User: The target is an SCP domain-containing protein from Streptomyces, possibly a single domain of it.

Target sequence: MTWTGHIHGYGPWVGPPNSYHREGDRRPPHPDPPAPPSSDEDKVAIRILQRYREVVAEFPTSNLPPMMSGHWLLRRNQTSVERTWTDPAAALDWATKHFLDNPPMEREDGRRAYASLDTKRAYALDVLPVGVDVSWVYYNRSGNIASLNLVCCPNRHHPDLTCPLA

Starting minibinder, 88 residues: GRFERFLEALPKGNKKELRAALEELKEAMRRFFRRKIKDPAEVDAAEDFIEDIFEQILRHLDDDDKEDIKEAIDQLLDMFAFWRRRLK

A model of the two together, with the target as the first chain:
Amino acid sequence: MTWTGHIHGYGPWVGPPNSYHREGDRRPPHPDPPAPPSSDEDKVAIRILQRYREVVAEFPTSNLPPMMSGHWLLRRNQTSVERTWTDPAAALDWATKHFLDNPPMEREDGRRAYASLDTKRAYALDVLPVGVDVSWVYYNRSGNIASLNLVCCPNRHHPDLTCPLA
Amino acid sequence: GRFERFLEALPKGNKKELRAALEELKEAMRRFFRRKIKDPAEVDAAEDFIEDIFEQILRHLDDDDKEDIKEAIDQLLDMFAFWRRRLK
């Protein structure tokens, strides 16, 4: 089955490392709500459901660090028509520009911290045409986390999820 | 292989056992790339991809999010295919 769709850009996002740990703390715990409480006396289930509803209500518009799972990004309002392409090469040019404007940290121990730009581009060009999301997350030269995401729409694992610009 | 065994165990598996199986799989992949890739910078790149994807899988395992685990495994297989083609 051939994937057909378009690509949204999310980012550039730049922020302190302590805001980018544990993806689960930065999104709803699950796309579906938790089981309803069995009774009014199940206070744990009631609190869990209440917290779930609060997180779901805030998630679309919150200014949280990006997710690596693309379907979570499609649930947020943080892309635009100007960052939406049908051509994978155009999407990749956008990501490349921002990567070069905010390049990764270089290690002094002789190890590279991140994959080369050539490798990142080659992978993206190979997988975007078939609906696979691409996430570039790295430490920049200021010691912050930088994030650029190219997110395929529709998501191939969540085909019923609507486009965030619809 | 080991991917198929992991996927079969996922619905019923103990999280501790699944985590151990994922670590074993990650190490096998790291050994494969260290053996096949000559350029040290490309080894580091392949290992960075592996670390990123396995961190996501482990996070989704802790969150009991089986659909995101399947998606991450598909991404891992796509990455594997990319590197296998590149290594010929």

Where does the binder sit?

Reply: Its third and fourth helices lie against a target helix bearing T119, A122, Y123 and D126, and against loops carrying R27, R112, R156 and H157. All structures and binding changes described here are computational predictions, not measurements.

User: What does the binder mutation R85Y do?

Reply: Predicted affinity is much lower. R85, on helix 4, forms a salt bridge with target D126, which neutral tyrosine cannot replace. The variant has no reliable bound structure, so that explanation is an inference.

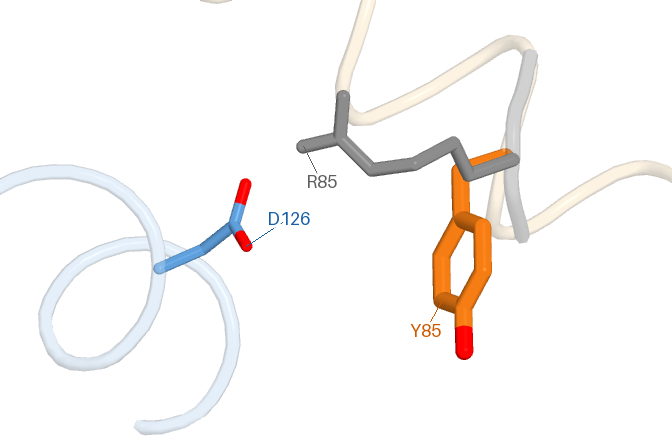
R85Y beside target D126, with the old side chain gray, the new one orange and the target's residues blue. The close-ups each come from a single predicted structure, whose polar contacts are dashed; a bond that most other predictions lack is treated as absent in the text.

User: And F82I?

Reply: It ranks far worse than the start. F82, also on helix 4, rests against target A122, Y123 and D126. The new binding mode is uncertain, but branched isoleucine probably covers this patch less well than a flat ring.

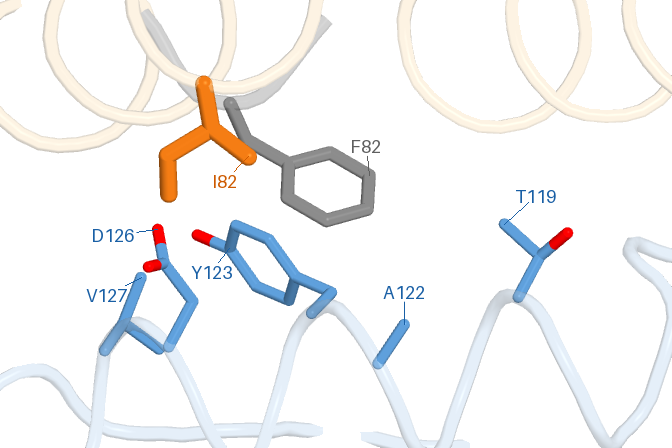
F82I overlaid on the earlier pose, near target A122, Y123 and D126.

User: How about F82L?

Reply: Predicted affinity again decreases sharply, and the binder cannot be placed with confidence. Leucine is hydrophobic and suits helices, so those properties alone seem insufficient here.

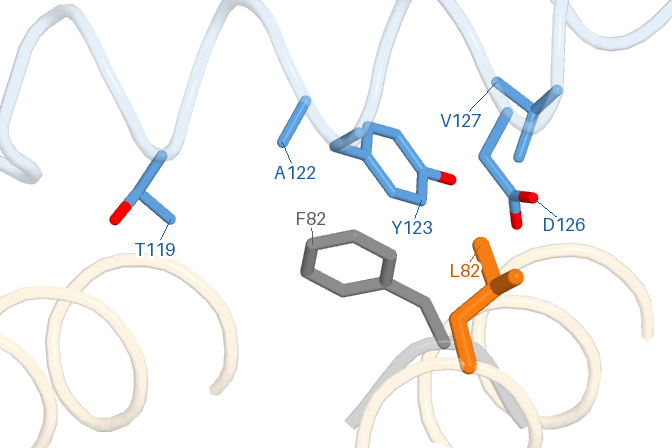
F82L overlaid on the earlier pose, near target A122, Y123 and D126.

User: What happens with R86E?

Reply: The design ranks far worse. R86 only grazes target T119 and A122 from helix 4, and the variant's placement is unreliable, so the contacts don't explain the loss.

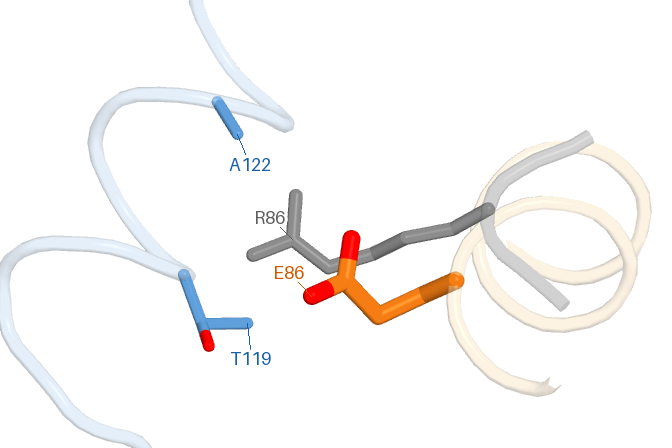
R86E with target T119 and A122.

User: What about A41P/D68N/R85H?

Reply: Predicted affinity is far lower, with no dependable structure. Originally, binder A41 touches target R112, D68 hydrogen-bonds to target H71 and W72, and R85 pairs with target D126. Proline may distort helix 3 and histidine may forfeit the salt bridge, but their effects cannot be separated.

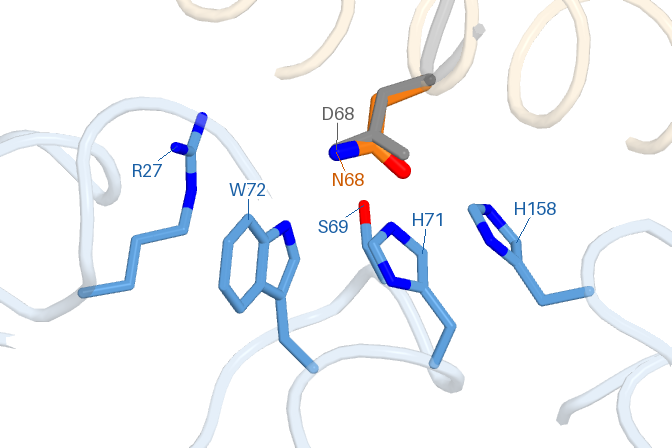
D68N overlaid on the earlier pose, near target R27, H71 and W72.

User: And A41I/E42K/D74N?

Reply: This ranks worse than the start. Besides altering the contact with target R112, it replaces binder E42 and D74, which hydrogen-bond to target T119 and H157 respectively. The new arrangement is unclear, though a more positive binder may suit this arginine-rich site poorly.

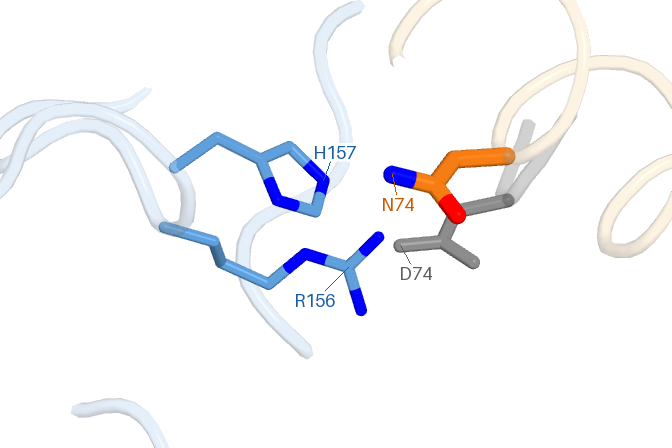
D74N with target R156 and H157.

User: How does D63F/R85W/R86D fare?

Reply: Predicted affinity decreases greatly. Binder D63, in a loop, forms salt bridges with target R22 and R27. Aromatic residues can preserve neither those nor R85's bridge to target D126, a plausible cause, although no trustworthy complex emerges.

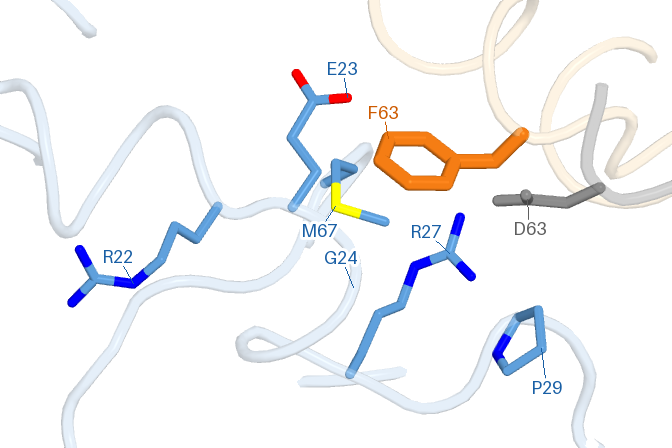
D63F with target R22, E23 and R27.

User: What about E42M/D63F/F82L?

Reply: It ranks far worse, and its docking is uncertain. The mutations replace side chains that meet target T119, R22, R27 and the Y123 patch. F82L is already costly alone, so the others' contributions are unknown.

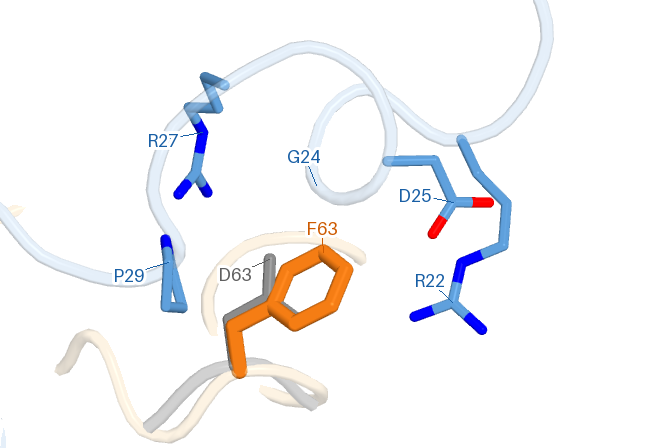
D63F overlaid on the earlier pose, near target R22 and R27.

User: And E42P?

Reply: Predicted affinity is much lower. Proline lacks the carboxylate that hydrogen-bonds to target T119 and may disturb helix 3. Without a reliable structure, both remain possible causes.

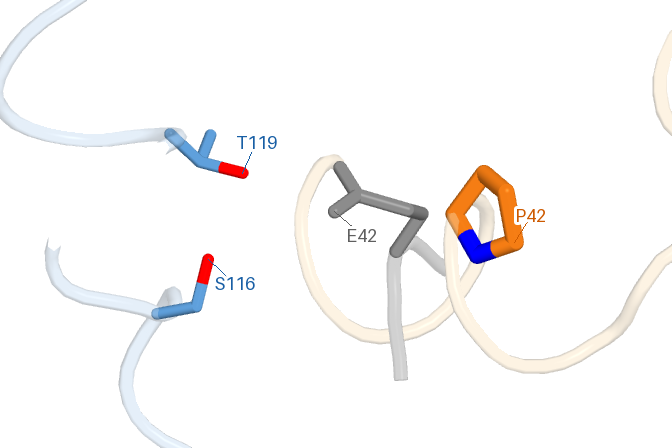
E42P with target S116 and T119.

User: What does F82R do?

Reply: It ranks far worse than the start, with no settled binding mode. A flexible, charged side chain apparently cannot replace the ring against target A122 and Y123, even with acidic D126 nearby.

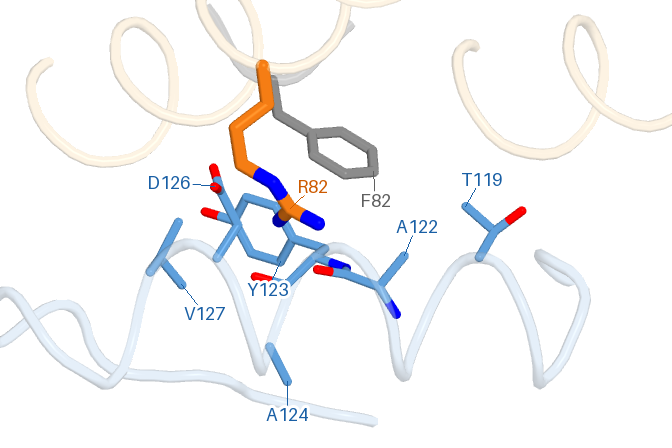
F82R overlaid on the earlier pose, near target A122, Y123 and D126.

User: And F82Q?

Reply: Predicted affinity decreases steeply, and placement is again doubtful. Aliphatic, charged and neutral polar replacements all fall short, suggesting that phenylalanine's size and flat shape matter.

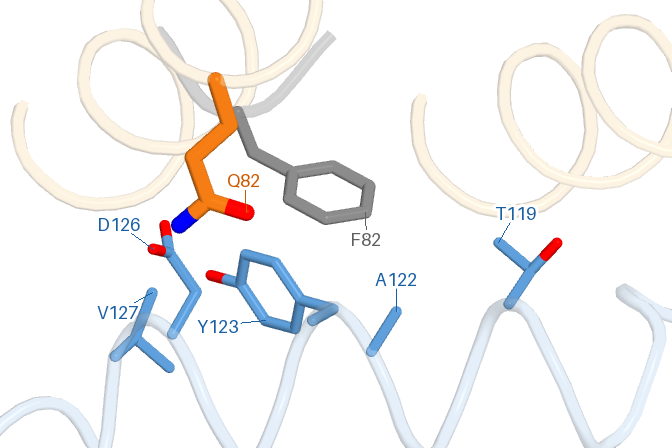
F82Q overlaid on the earlier pose, near target A122, Y123 and D126.

User: What happens with H60N?

Reply: Predicted affinity is much higher, and this becomes the working design. On helix 3, H60 only brushes target E23 and S69, whereas N60 settles against target M68. Elsewhere, binder D44 gains salt bridges with target R107 and R111, F49 reaches target K120, and A45 leaves target A115. The smaller side chain may let the whole helix seat differently.

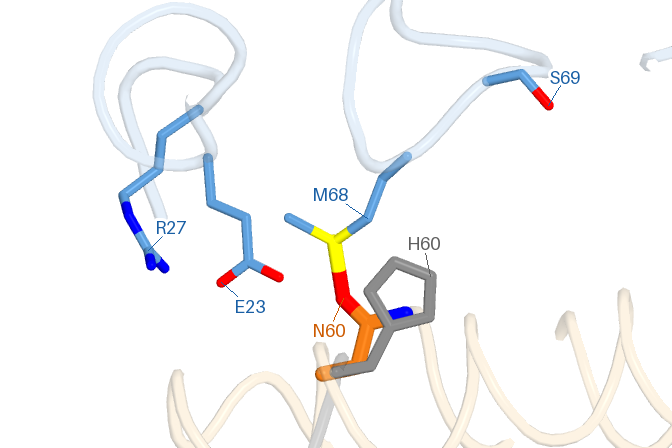
H60N with target E23, R27, M68 and S69.

User: What about adding E67H?

Reply: It ranks far worse than the working design. E67, on helix 4, has no persistent partner, while H67 hydrogen-bonds to the backbone of target H157. However, binder E71 now sits near the like-charged target D133, Q75 loses its hydrogen bond to that residue's backbone, and binder A45 loses contact with target T119. These costs seem to outweigh the new bond.

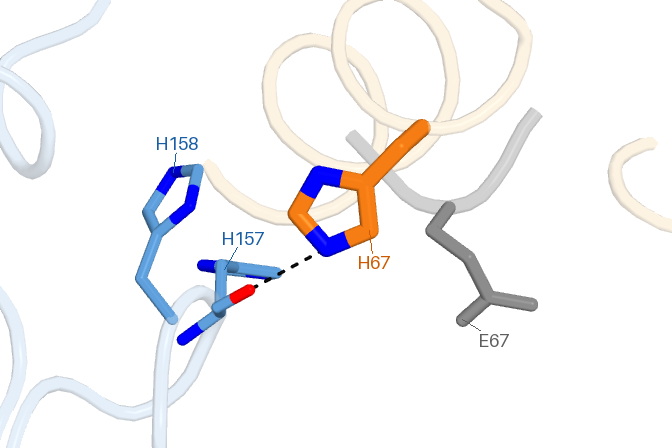
E67H with target H157 and H158.

User: And F6L/A45D/D78N on the H60N design?

Reply: Predicted affinity increases, so all three join the working design. Where A45 simply touches target T119, D45 also hydrogen-bonds to it and to the side chain and backbone of target S116, good partners for a carboxylate. On helix 4, D78N trades a salt bridge with target R156 for contact with target V127. Position 6, on helix 1, makes no steady target contact either way.

Binder F49 gains contact with target A115 and T119, and E67 with target H158, while E42 releases target T119 and D44 releases target R107. A45D is a plausible contributor, but no design isolates it.

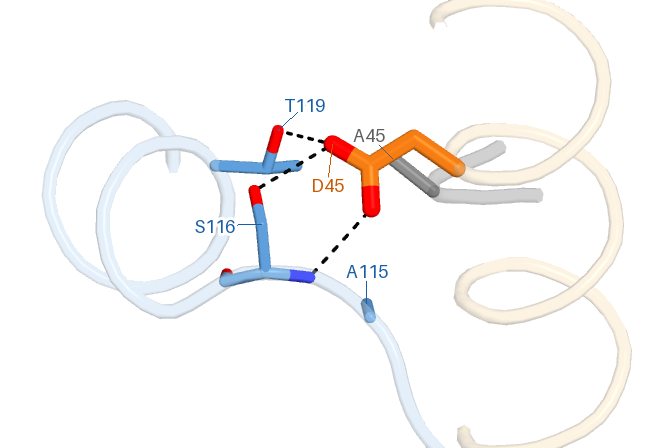
A45D with target A115, S116 and T119, the old binder overlaid on the new pose.

User: What does R85I do here?

Reply: It ranks far worse than the working design and cannot be positioned reliably. Like tyrosine, isoleucine has no charge to offer target D126, again suggesting that the salt bridge matters.

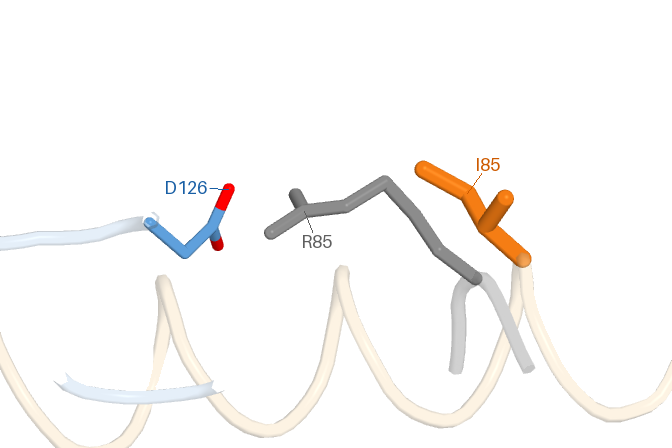
R85I overlaid on the earlier pose, beside target D126.

User: How about Q56R/D62E/F82L?

Reply: Predicted affinity is far lower. On helix 3, Q56R moves a hydrogen bond from the backbone of target S135 to that of M68. The loop mutation D62E loses a faint contact with target R27, and L82 keeps target A122 and Y123 but misses D126. Binder K70 and Q75 gain contacts with target H157 and Y123 respectively, evidently without compensating. The loss fits the earlier F82L result, though all three mutations may contribute.

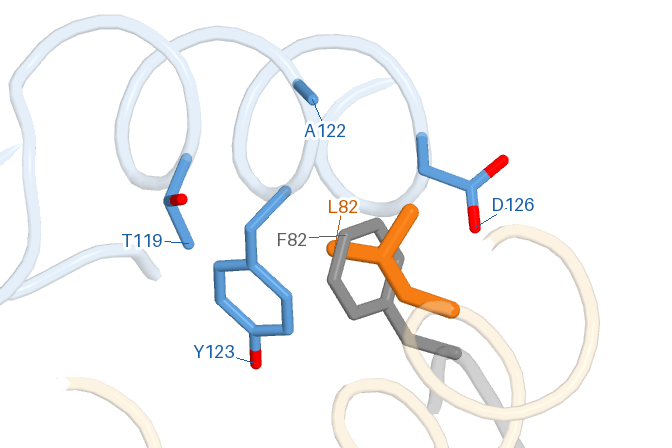
F82L with target T119, A122, Y123 and D126.

User: And D52E?

Reply: It ranks better and is carried forward. On helix 3, D52 hardly reaches target K120. E52 forms a salt bridge with it, lies against target Y114 and hydrogen-bonds to the backbone of target A115, probably thanks to its extra methylene. Binder N60 also gains packing and a hydrogen bond to the backbone at target M67.

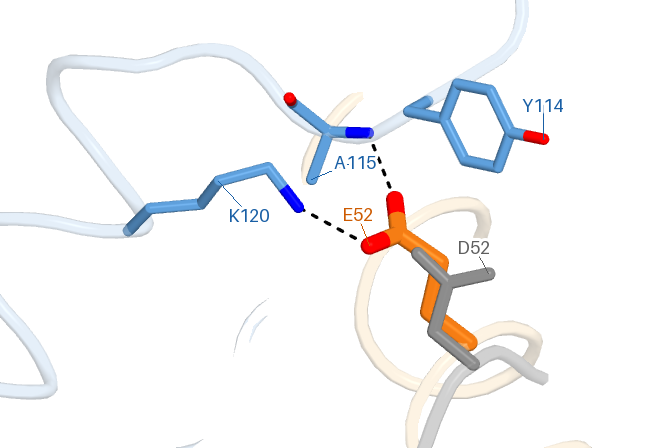
D52E with target Y114, A115 and K120.

User: Which design is best overall?

Reply: F6L/A45D/D52E/H60N/D78N, which ranks far better than the start and has a confidently predicted interface.

Final sequence: GRFERLLEALPKGNKKELRAALEELKEAMRRFFRRKIKDPAEVDDAEDFIEEIFEQILRNLDDDDKEDIKEAIDQLLNMFAFWRRRLK

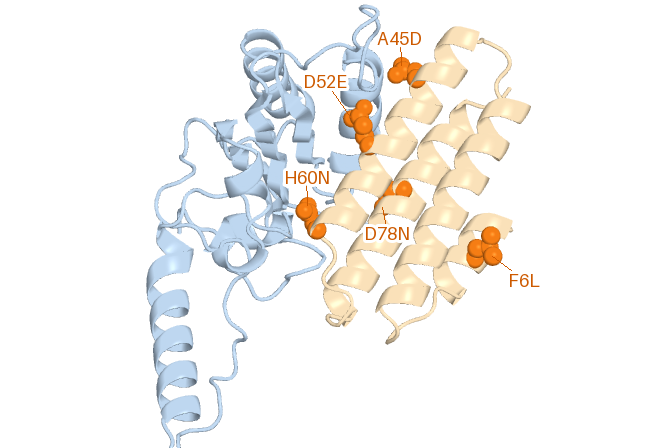
The final complex, with the target pale blue, the binder pale orange and side chains that differ from the start as orange spheres.

User: What does this target want from a binder?

Reply: On helix 4, the predictions favor phenylalanine at 82 against target A122, Y123 and D126, and arginine at 85 paired with that D126. Alongside them, binder W83 covers target T119, and D74 engages target R156 and H157.

On helix 3, they favor a compact asparagine at 60 beside target M67 and a glutamate at 52, long enough to reach target K120. The best design also has aspartates at 45 and 48 pairing with target R112, and F49 against target A115, T119 and Y123, though none is tested alone.

The predictions argue against replacing binder F82 or R85, and against proline at 42, histidine at 67 or an acid at 86. Removing D63's charge looks risky too, but that evidence comes only from combined mutations.